Researcher: The target is a bacterial chorismate mutase: MASPEDCKSLQDVRREIDALDEEIIRLLGRRAGYVHAAARFKTSEEHVAAPDRQAAMMKVRRAWAEREGLSPDVIEDVYRRLVAYFIEREMREWQSPDRAR

The starting binder is a nanobody: EVQLVESGGRLVRTGGSLRLSCAASGSISSFDIIGWFRQAPGKEREVVALIFPVIDSTWHADFVKGRFTISRDNAKNTVYLQMNSLKPEDTAVYYCAAPDEVRGREYWGQGTQVTVSS

Computed backbone of the complex, before any changes:
Amino acid sequence: MASPEDCKSLQDVRREIDALDEEIIRLLGRRAGYVHAAARFKTSEEHVAAPDRQAAMMKVRRAWAEREGLSPDVIEDVYRRLVAYFIEREMREWQSPDRAR
Amino acid sequence: EVQLVESGGRLVRTGGSLRLSCAASGSISSFDIIGWFRQAPGKEREVVALIFPVIDSTWHADFVKGRFTISRDNAKNTVYLQMNSLKPEDTAVYYCAAPDEVRGREYWGQGTQVTVSS
């Protein structure tokens, strides 16, 4: 695990970035699992009319972006796309009831 | 101030067709989600069909599958719900809505009544 200052080549930097991207995608997959788990607790409307949680979530994500030296506006745009994707995915899964045993 | 105005609701016979329109005062492409909800007297409001402009996707509830189709015309800032093979249980007030929960703002139209007679 090298810090940016410890990299000795562009190839070293690329390896570290690839490792970070793999972990980011893995964490998004885990997040999707919890979004799916939440579905059984929701009514039809609650799947799309997000509770106060979604608005509060974005405020916190923007604050986290600032702490990391990232643009809150850019991070918000990323999360808006992620949330739309997860909602659409949840709506499709919500309509795909378990098959008979 | 964003306004959503529904039109097209009326009395129709079982098996009939109807198209609802929702005119938006702003660009549809700027909404994360926009679509149609309905509420019959004494029942919970339910999602009928959605467009996700951000990811260019649509969704339809199973109870309208094959009968209703949501679409949009970005040039006219209008969302449509084509309703075919109507049944008495489709009787409800239909609302156009953009539930922008991510920003903490929701936009709802006033509703348009659809009544399906036997």
């Amino acid at each position: 695990m090298a810090s940016p200052e410890d990299c000795k080549s562009l190839q070293d930097v690329r390896r570290e970035i690839d490792a970070l991207d793999e972990e980011i995608i893995r964490l998004l997959g885990r997040r999707a699992g919890y979004v799916h788990a939440a579905a059984r607790f929701k009514t039809s409307e609650e799947h799309v009319a997000a509770p106060d949680r979604q608005a509060a979530m974005m405020k916190v994500r923007r604050a986290w972006a600032e702490r990391e030296g990232l643009s809150p506006d850019v991070i918000e745009d990323v999360y808006r796309r992620l949330v739309a994707y997860f909602i659409e995915r949840e709506m499709r899964e919500w309509q795909s009831p378990d098959r008979a045993r | 101030e964003v306004q959503l105005v529904e039109s097209g609701g009326r009395l129709v016979r079982t098996g009939g067709s109807l198209r609802l329109s929702c005119a938006a005062s702003g660009s549809i492409s700027s909404f994360d989600i926009i679509g149609w909800f309905r509420q019959a007297p004494g029942k919970e409001r339910e999602v009928v069909a959605l467009i996700f402009p951000v990811i260019d996707s649509t969704w339809h509830a199973d109870f309208v599958k094959g009968r209703f189709t949501i679409s949009r015309d970005n040039a006219k800032n209008t969302v449509y719900l084509q309703m075919n093979s109507l049944k008495p249980e489709d009787t409800a007030v239909y609302y156009c809505a953009a539930p922008d929960e991510v920003r903490g703002r929701e936009y709802w139209g006033q509703g348009t009544q659809v009544t399906v007679s036997s």

How does it sit?

Modeller: It lies against a mostly helical surface. Numbering each chain sequentially, its CDR1 loop meets target R80 and I87, CDR2 follows target R81 to Q95, and CDR3 reaches target A49, Q54 and R80. The framework also touches target E45 and V48. All structures and binding effects here are computed, and would need experiments to confirm them.

Researcher: What does the first round, E101D/R103K, do?

Modeller: Binder E101 rests against target A49 and Q54, and binder R103 against the like-charged target R80. Predicted affinity is essentially unchanged, so the start remains the reference, the best design so far. D101 only grazes target P51 and Q54, and K103 target A55. Reduced repulsion may offset lost packing.

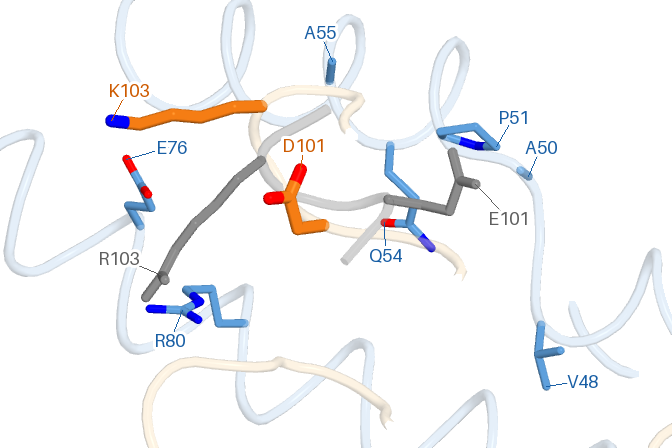
E101D/R103K near target Q54 and R80, with old side chains gray, new ones orange and target residues blue. The close-ups each come from a single predicted structure, whose polar contacts are dashed; the text goes by what most predictions agree on, which may be fewer bonds.

Researcher: And F52H, in CDR2?

Modeller: The phenylalanine lies against target I87 and E88. Computed binding goes down. The variant has no reliable pose, but histidine may be too polar for this patch.

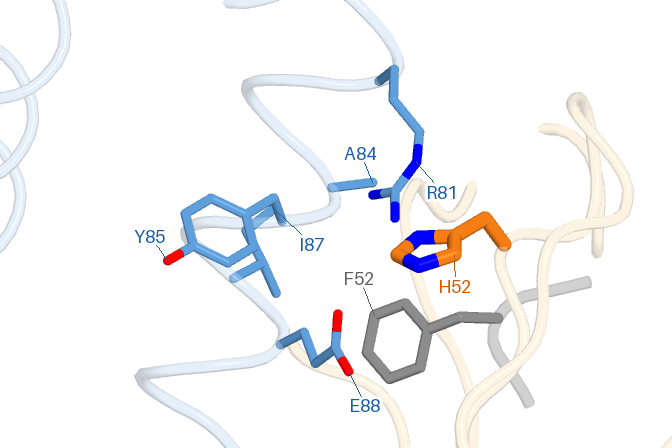
F52H beside target A84, I87 and E88.

Researcher: What about P99R, in CDR3?

Modeller: The proline brushes target V48 and A49. With arginine, predicted affinity falls. Its placement is uncertain, though a charge plausibly suits these nonpolar neighbours poorly.

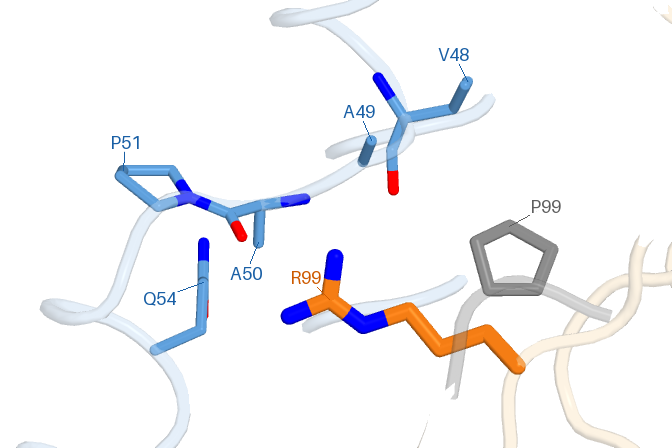
P99R overlaid on the reference pose, near target V48 and A49.

Researcher: Further along that loop, R105G?

Modeller: This arginine makes no lasting target contact. The modelled interface deteriorates. No dependable pose emerges, and the contacts don't explain the loss.

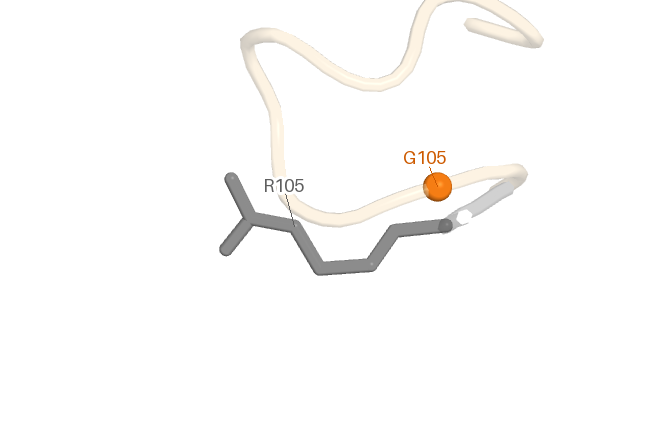
R105G overlaid on the reference pose, with no target residue close enough to draw.

Researcher: How does E101L fare?

Modeller: It replaces the glutamate lying against target A49 and Q54. Predicted affinity rises, and this becomes the reference. Leucine packs against target Q54, and its backbone hydrogen-bonds to that of target A55. Binder R103's charge also no longer sits close to target R80. An uncharged, hydrophobic side chain probably helps the loop settle here.

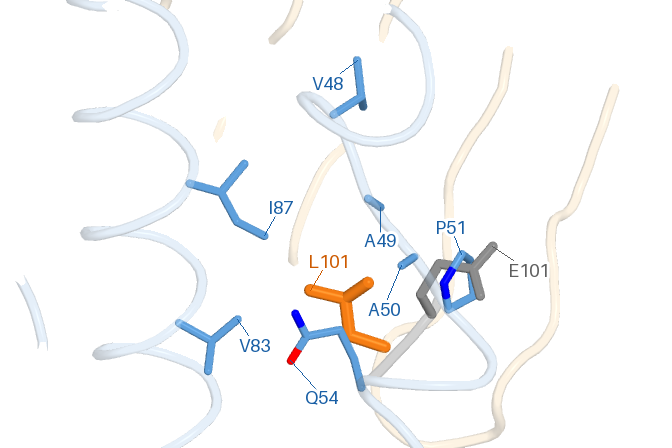
E101L among target A49, P51, Q54 and V83.

Researcher: Building on that, F31I/G104P?

Modeller: Binder F31, in CDR1, skims target R80, while binder G104, in CDR3, skims target P51, D52 and A55. Computed binding goes down. Proline keeps those light contacts, isoleucine has no steady one, and backbone hydrogen bonds to target R80 and R81 disappear. Their loss may be the cost, but either substitution could be responsible.

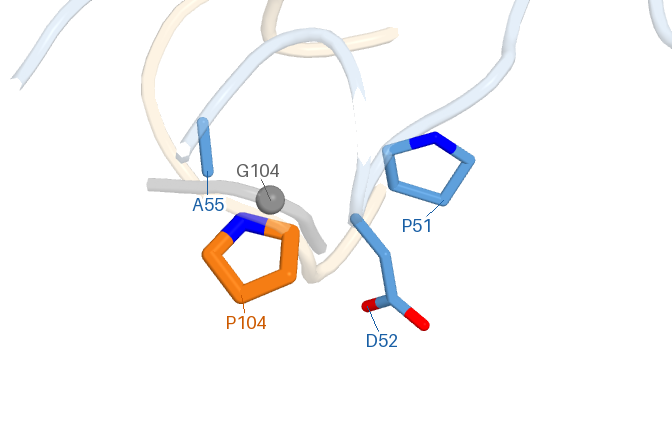
G104P beside target P51, D52 and A55.

Researcher: What happens with V102A/G104E?

Modeller: In the reference, binder V102 sits against target E76 and R80, and G104 lightly meets target P51, D52 and A55. Predicted affinity falls sharply, leaving no trustworthy pose. Alanine may give up packing, and glutamate may repel target D52, but the effects aren't separated.

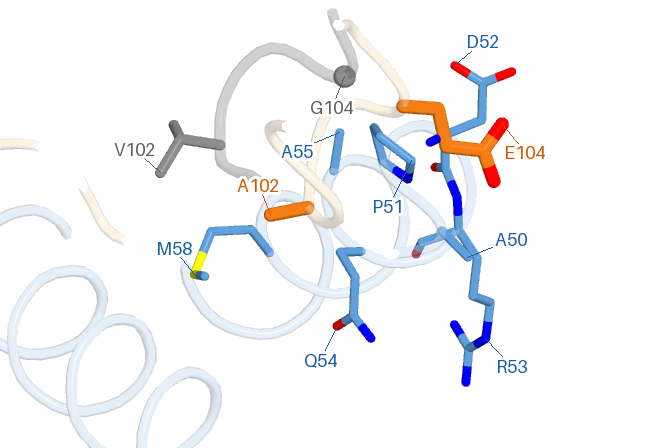
V102A/G104E overlaid on the reference pose, near target D52, A55 and M58.

Researcher: And W59T, in CDR2?

Modeller: The tryptophan spans target M91, R92, W94 and Q95, and hydrogen-bonds to the M91 backbone. The modelled interface deteriorates. Threonine touches target E88, M91 and R92, but loses that bond and the reach to W94 and Q95. The large ring seems to supply both coverage and a well-placed hydrogen-bond donor.

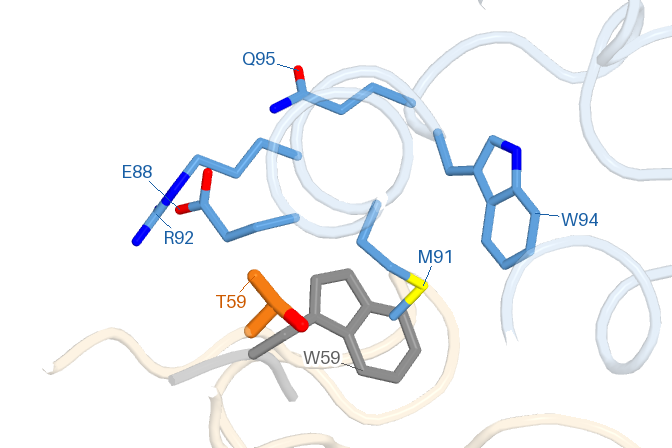
W59T beside target M91, R92, W94 and Q95.

Researcher: What of P99L/G104P?

Modeller: Binder P99 now contacts target A49, and G104 grazes target P51, D52 and A55. Computed binding goes down for the pair. Leucine meets target V48, and the new proline target P51 and A55, but binder V47 loses its packing and binder S30 its hydrogen bond to target R80. The local gains may disturb the fit elsewhere.

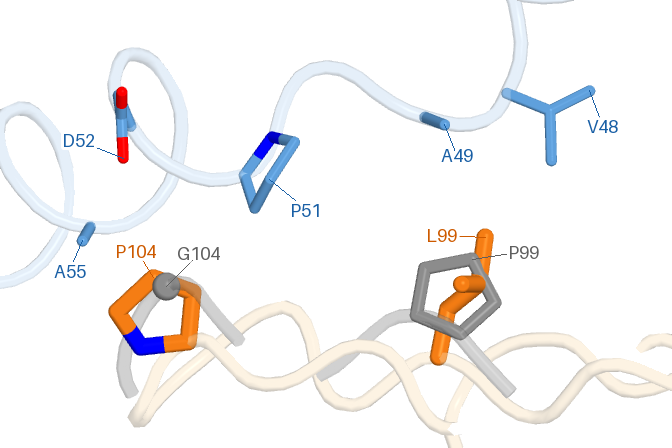
P99L/G104P near target V48, A49, P51 and A55.

Researcher: Back in CDR2, I55H?

Modeller: The isoleucine nestles against target A84, Y85 and E88. Predicted affinity falls steeply. Histidine cannot be placed with confidence; its flat, polar ring probably fits poorly where a branched hydrocarbon sat.

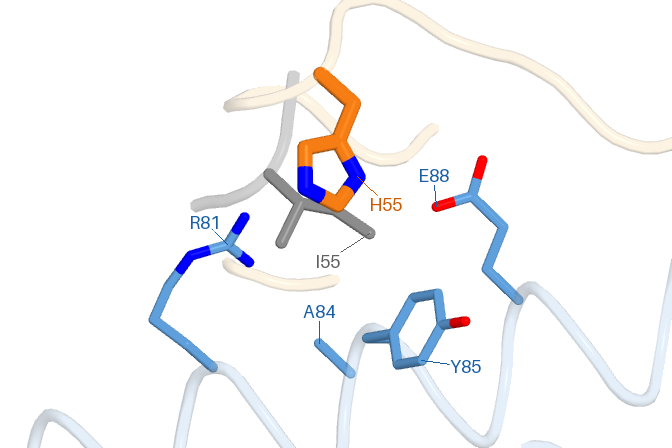
I55H beside target A84, Y85 and E88.

Researcher: How about F52I?

Modeller: The phenylalanine covers target A84, I87 and E88. The modelled interface deteriorates badly, with no settled pose. Taken with F52H, this suggests that neither a ring nor hydrophobicity alone is enough, and that the site prefers a large nonpolar aromatic.

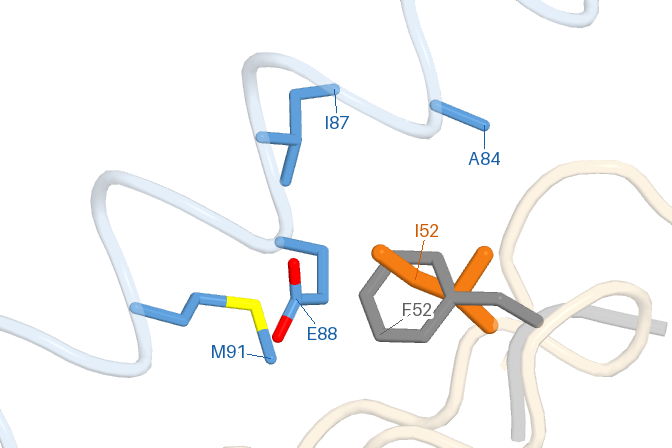
F52I beside target A84, I87, E88 and M91.

Researcher: In CDR1, what does F31R/D32V do?

Modeller: Binder F31 brushes target R80, and binder D32 forms a salt bridge with it. Computed binding goes far down. The pose is unresolved, but removing an acid and adding a positive charge beside that arginine could turn attraction into repulsion. Neither substitution is tested alone.

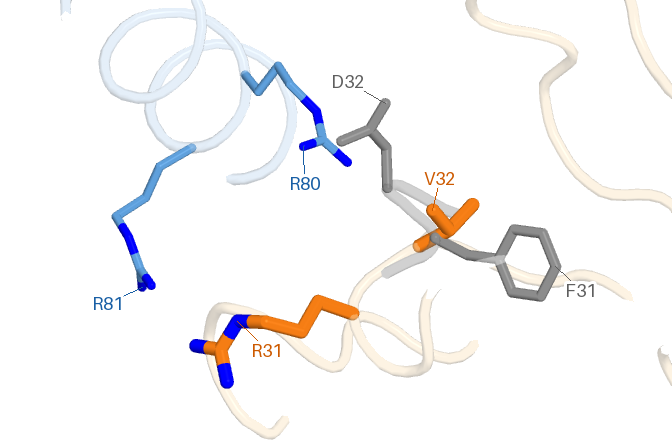
F31R/D32V overlaid on the reference pose, near target R80 and R81.

Researcher: And D32E/P99Y?

Modeller: The aspartate pairs with target R80, and the proline rests on target A49. Predicted affinity rises greatly, and both substitutions join E101L in the reference. Glutamate keeps the salt bridge and also packs along target R80, while tyrosine spreads over target V48, A49 and P51. Binder S29 gains a backbone hydrogen bond to target R80. Longer reach at both positions may help, though this round cannot divide the credit.

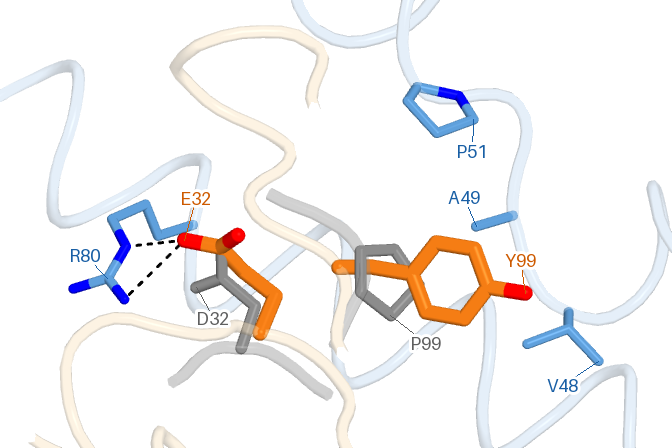
D32E/P99Y with target R80, V48, A49 and P51.

Researcher: From there, what does Y99A do?

Modeller: It removes the ring covering target V48, A49 and P51. Computed binding goes down. Alanine keeps only a faint contact with target A49. Since binder E32 is still present, the tyrosine appears to contribute in its own right, probably by covering this nonpolar patch.

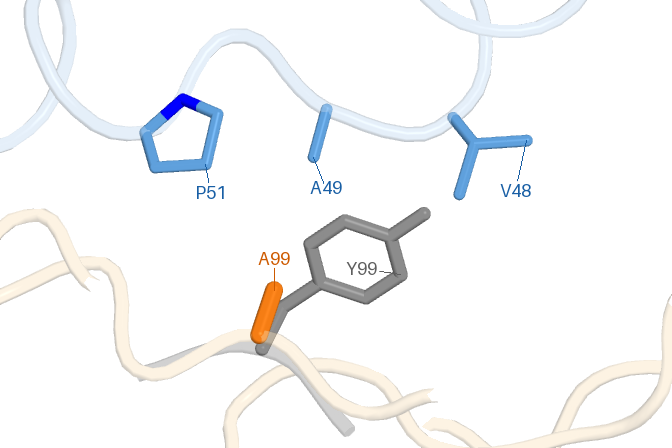
Y99A beside target V48, A49 and P51.

Researcher: What about L101T?

Modeller: The leucine touches target P51 and Q54, with its backbone bonded to target A55. The modelled interface deteriorates. Threonine retains the bond and the Q54 contact but misses P51, and binder S29 loses its bond to target R80. Leucine's hydrophobic bulk therefore seems to matter beyond the backbone pairing.

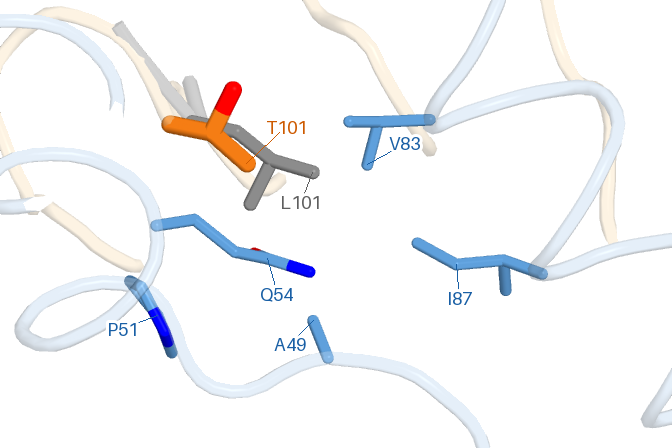
L101T among target P51, Q54, V83 and I87.

Researcher: And I33Y/I55V?

Modeller: Binder I33, in CDR1, contacts target V48 and I87, while binder I55 lies against target R81, A84, Y85 and E88. Predicted affinity falls a long way, and no clear pose remains. Tyrosine may crowd its site or valine may underfill its own; the pair doesn't say which.

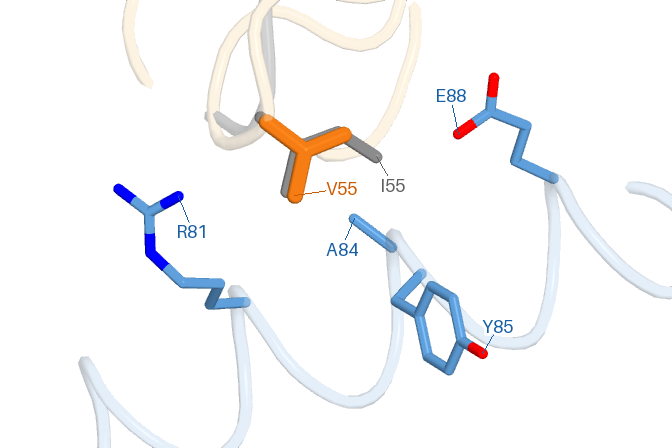
I55V beside target R81, A84, Y85 and E88.

Researcher: Which design ranks best overall?

Modeller: The one carrying D32E/P99Y/E101L, with predicted affinity far above the start: EVQLVESGGRLVRTGGSLRLSCAASGSISSFEIIGWFRQAPGKEREVVALIFPVIDSTWHADFVKGRFTISRDNAKNTVYLQMNSLKPEDTAVYYCAAYDLVRGREYWGQGTQVTVSS

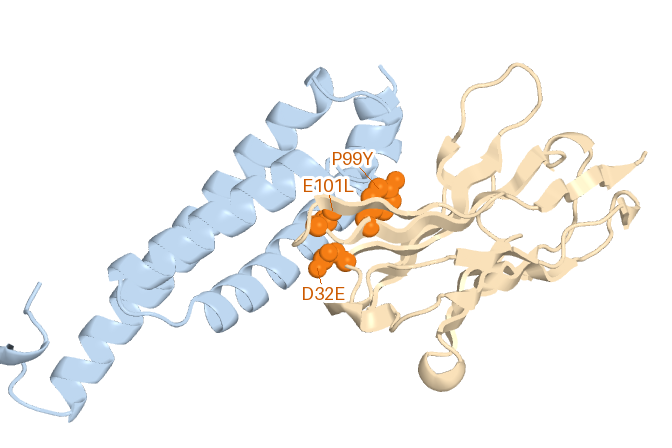
The final complex, with the target pale blue, the binder pale orange and the D32E/P99Y/E101L side chains as orange spheres.

Researcher: So what does this target want from a binder?

Modeller: The predictions favor an acid at binder position 32 facing target R80, glutamate in the best design. In CDR3 they favor tyrosine at 99 over target V48, A49 and P51, and leucine at 101 against target P51 and Q54. In CDR2, phenylalanine at 52, isoleucine at 55 and tryptophan at 59 carry the packing along target R81 to Q95. Binder I33, V102 and G104 look worth keeping, though they change only in pairs.

The predictions disfavor histidine at binder 52 or 55, smaller side chains at 52, 59, 99 or 101, and arginine at 99. They also argue against making CDR1 more positive near target R80, and against glycine in place of binder R105, even though that arginine has no steady contact with the target.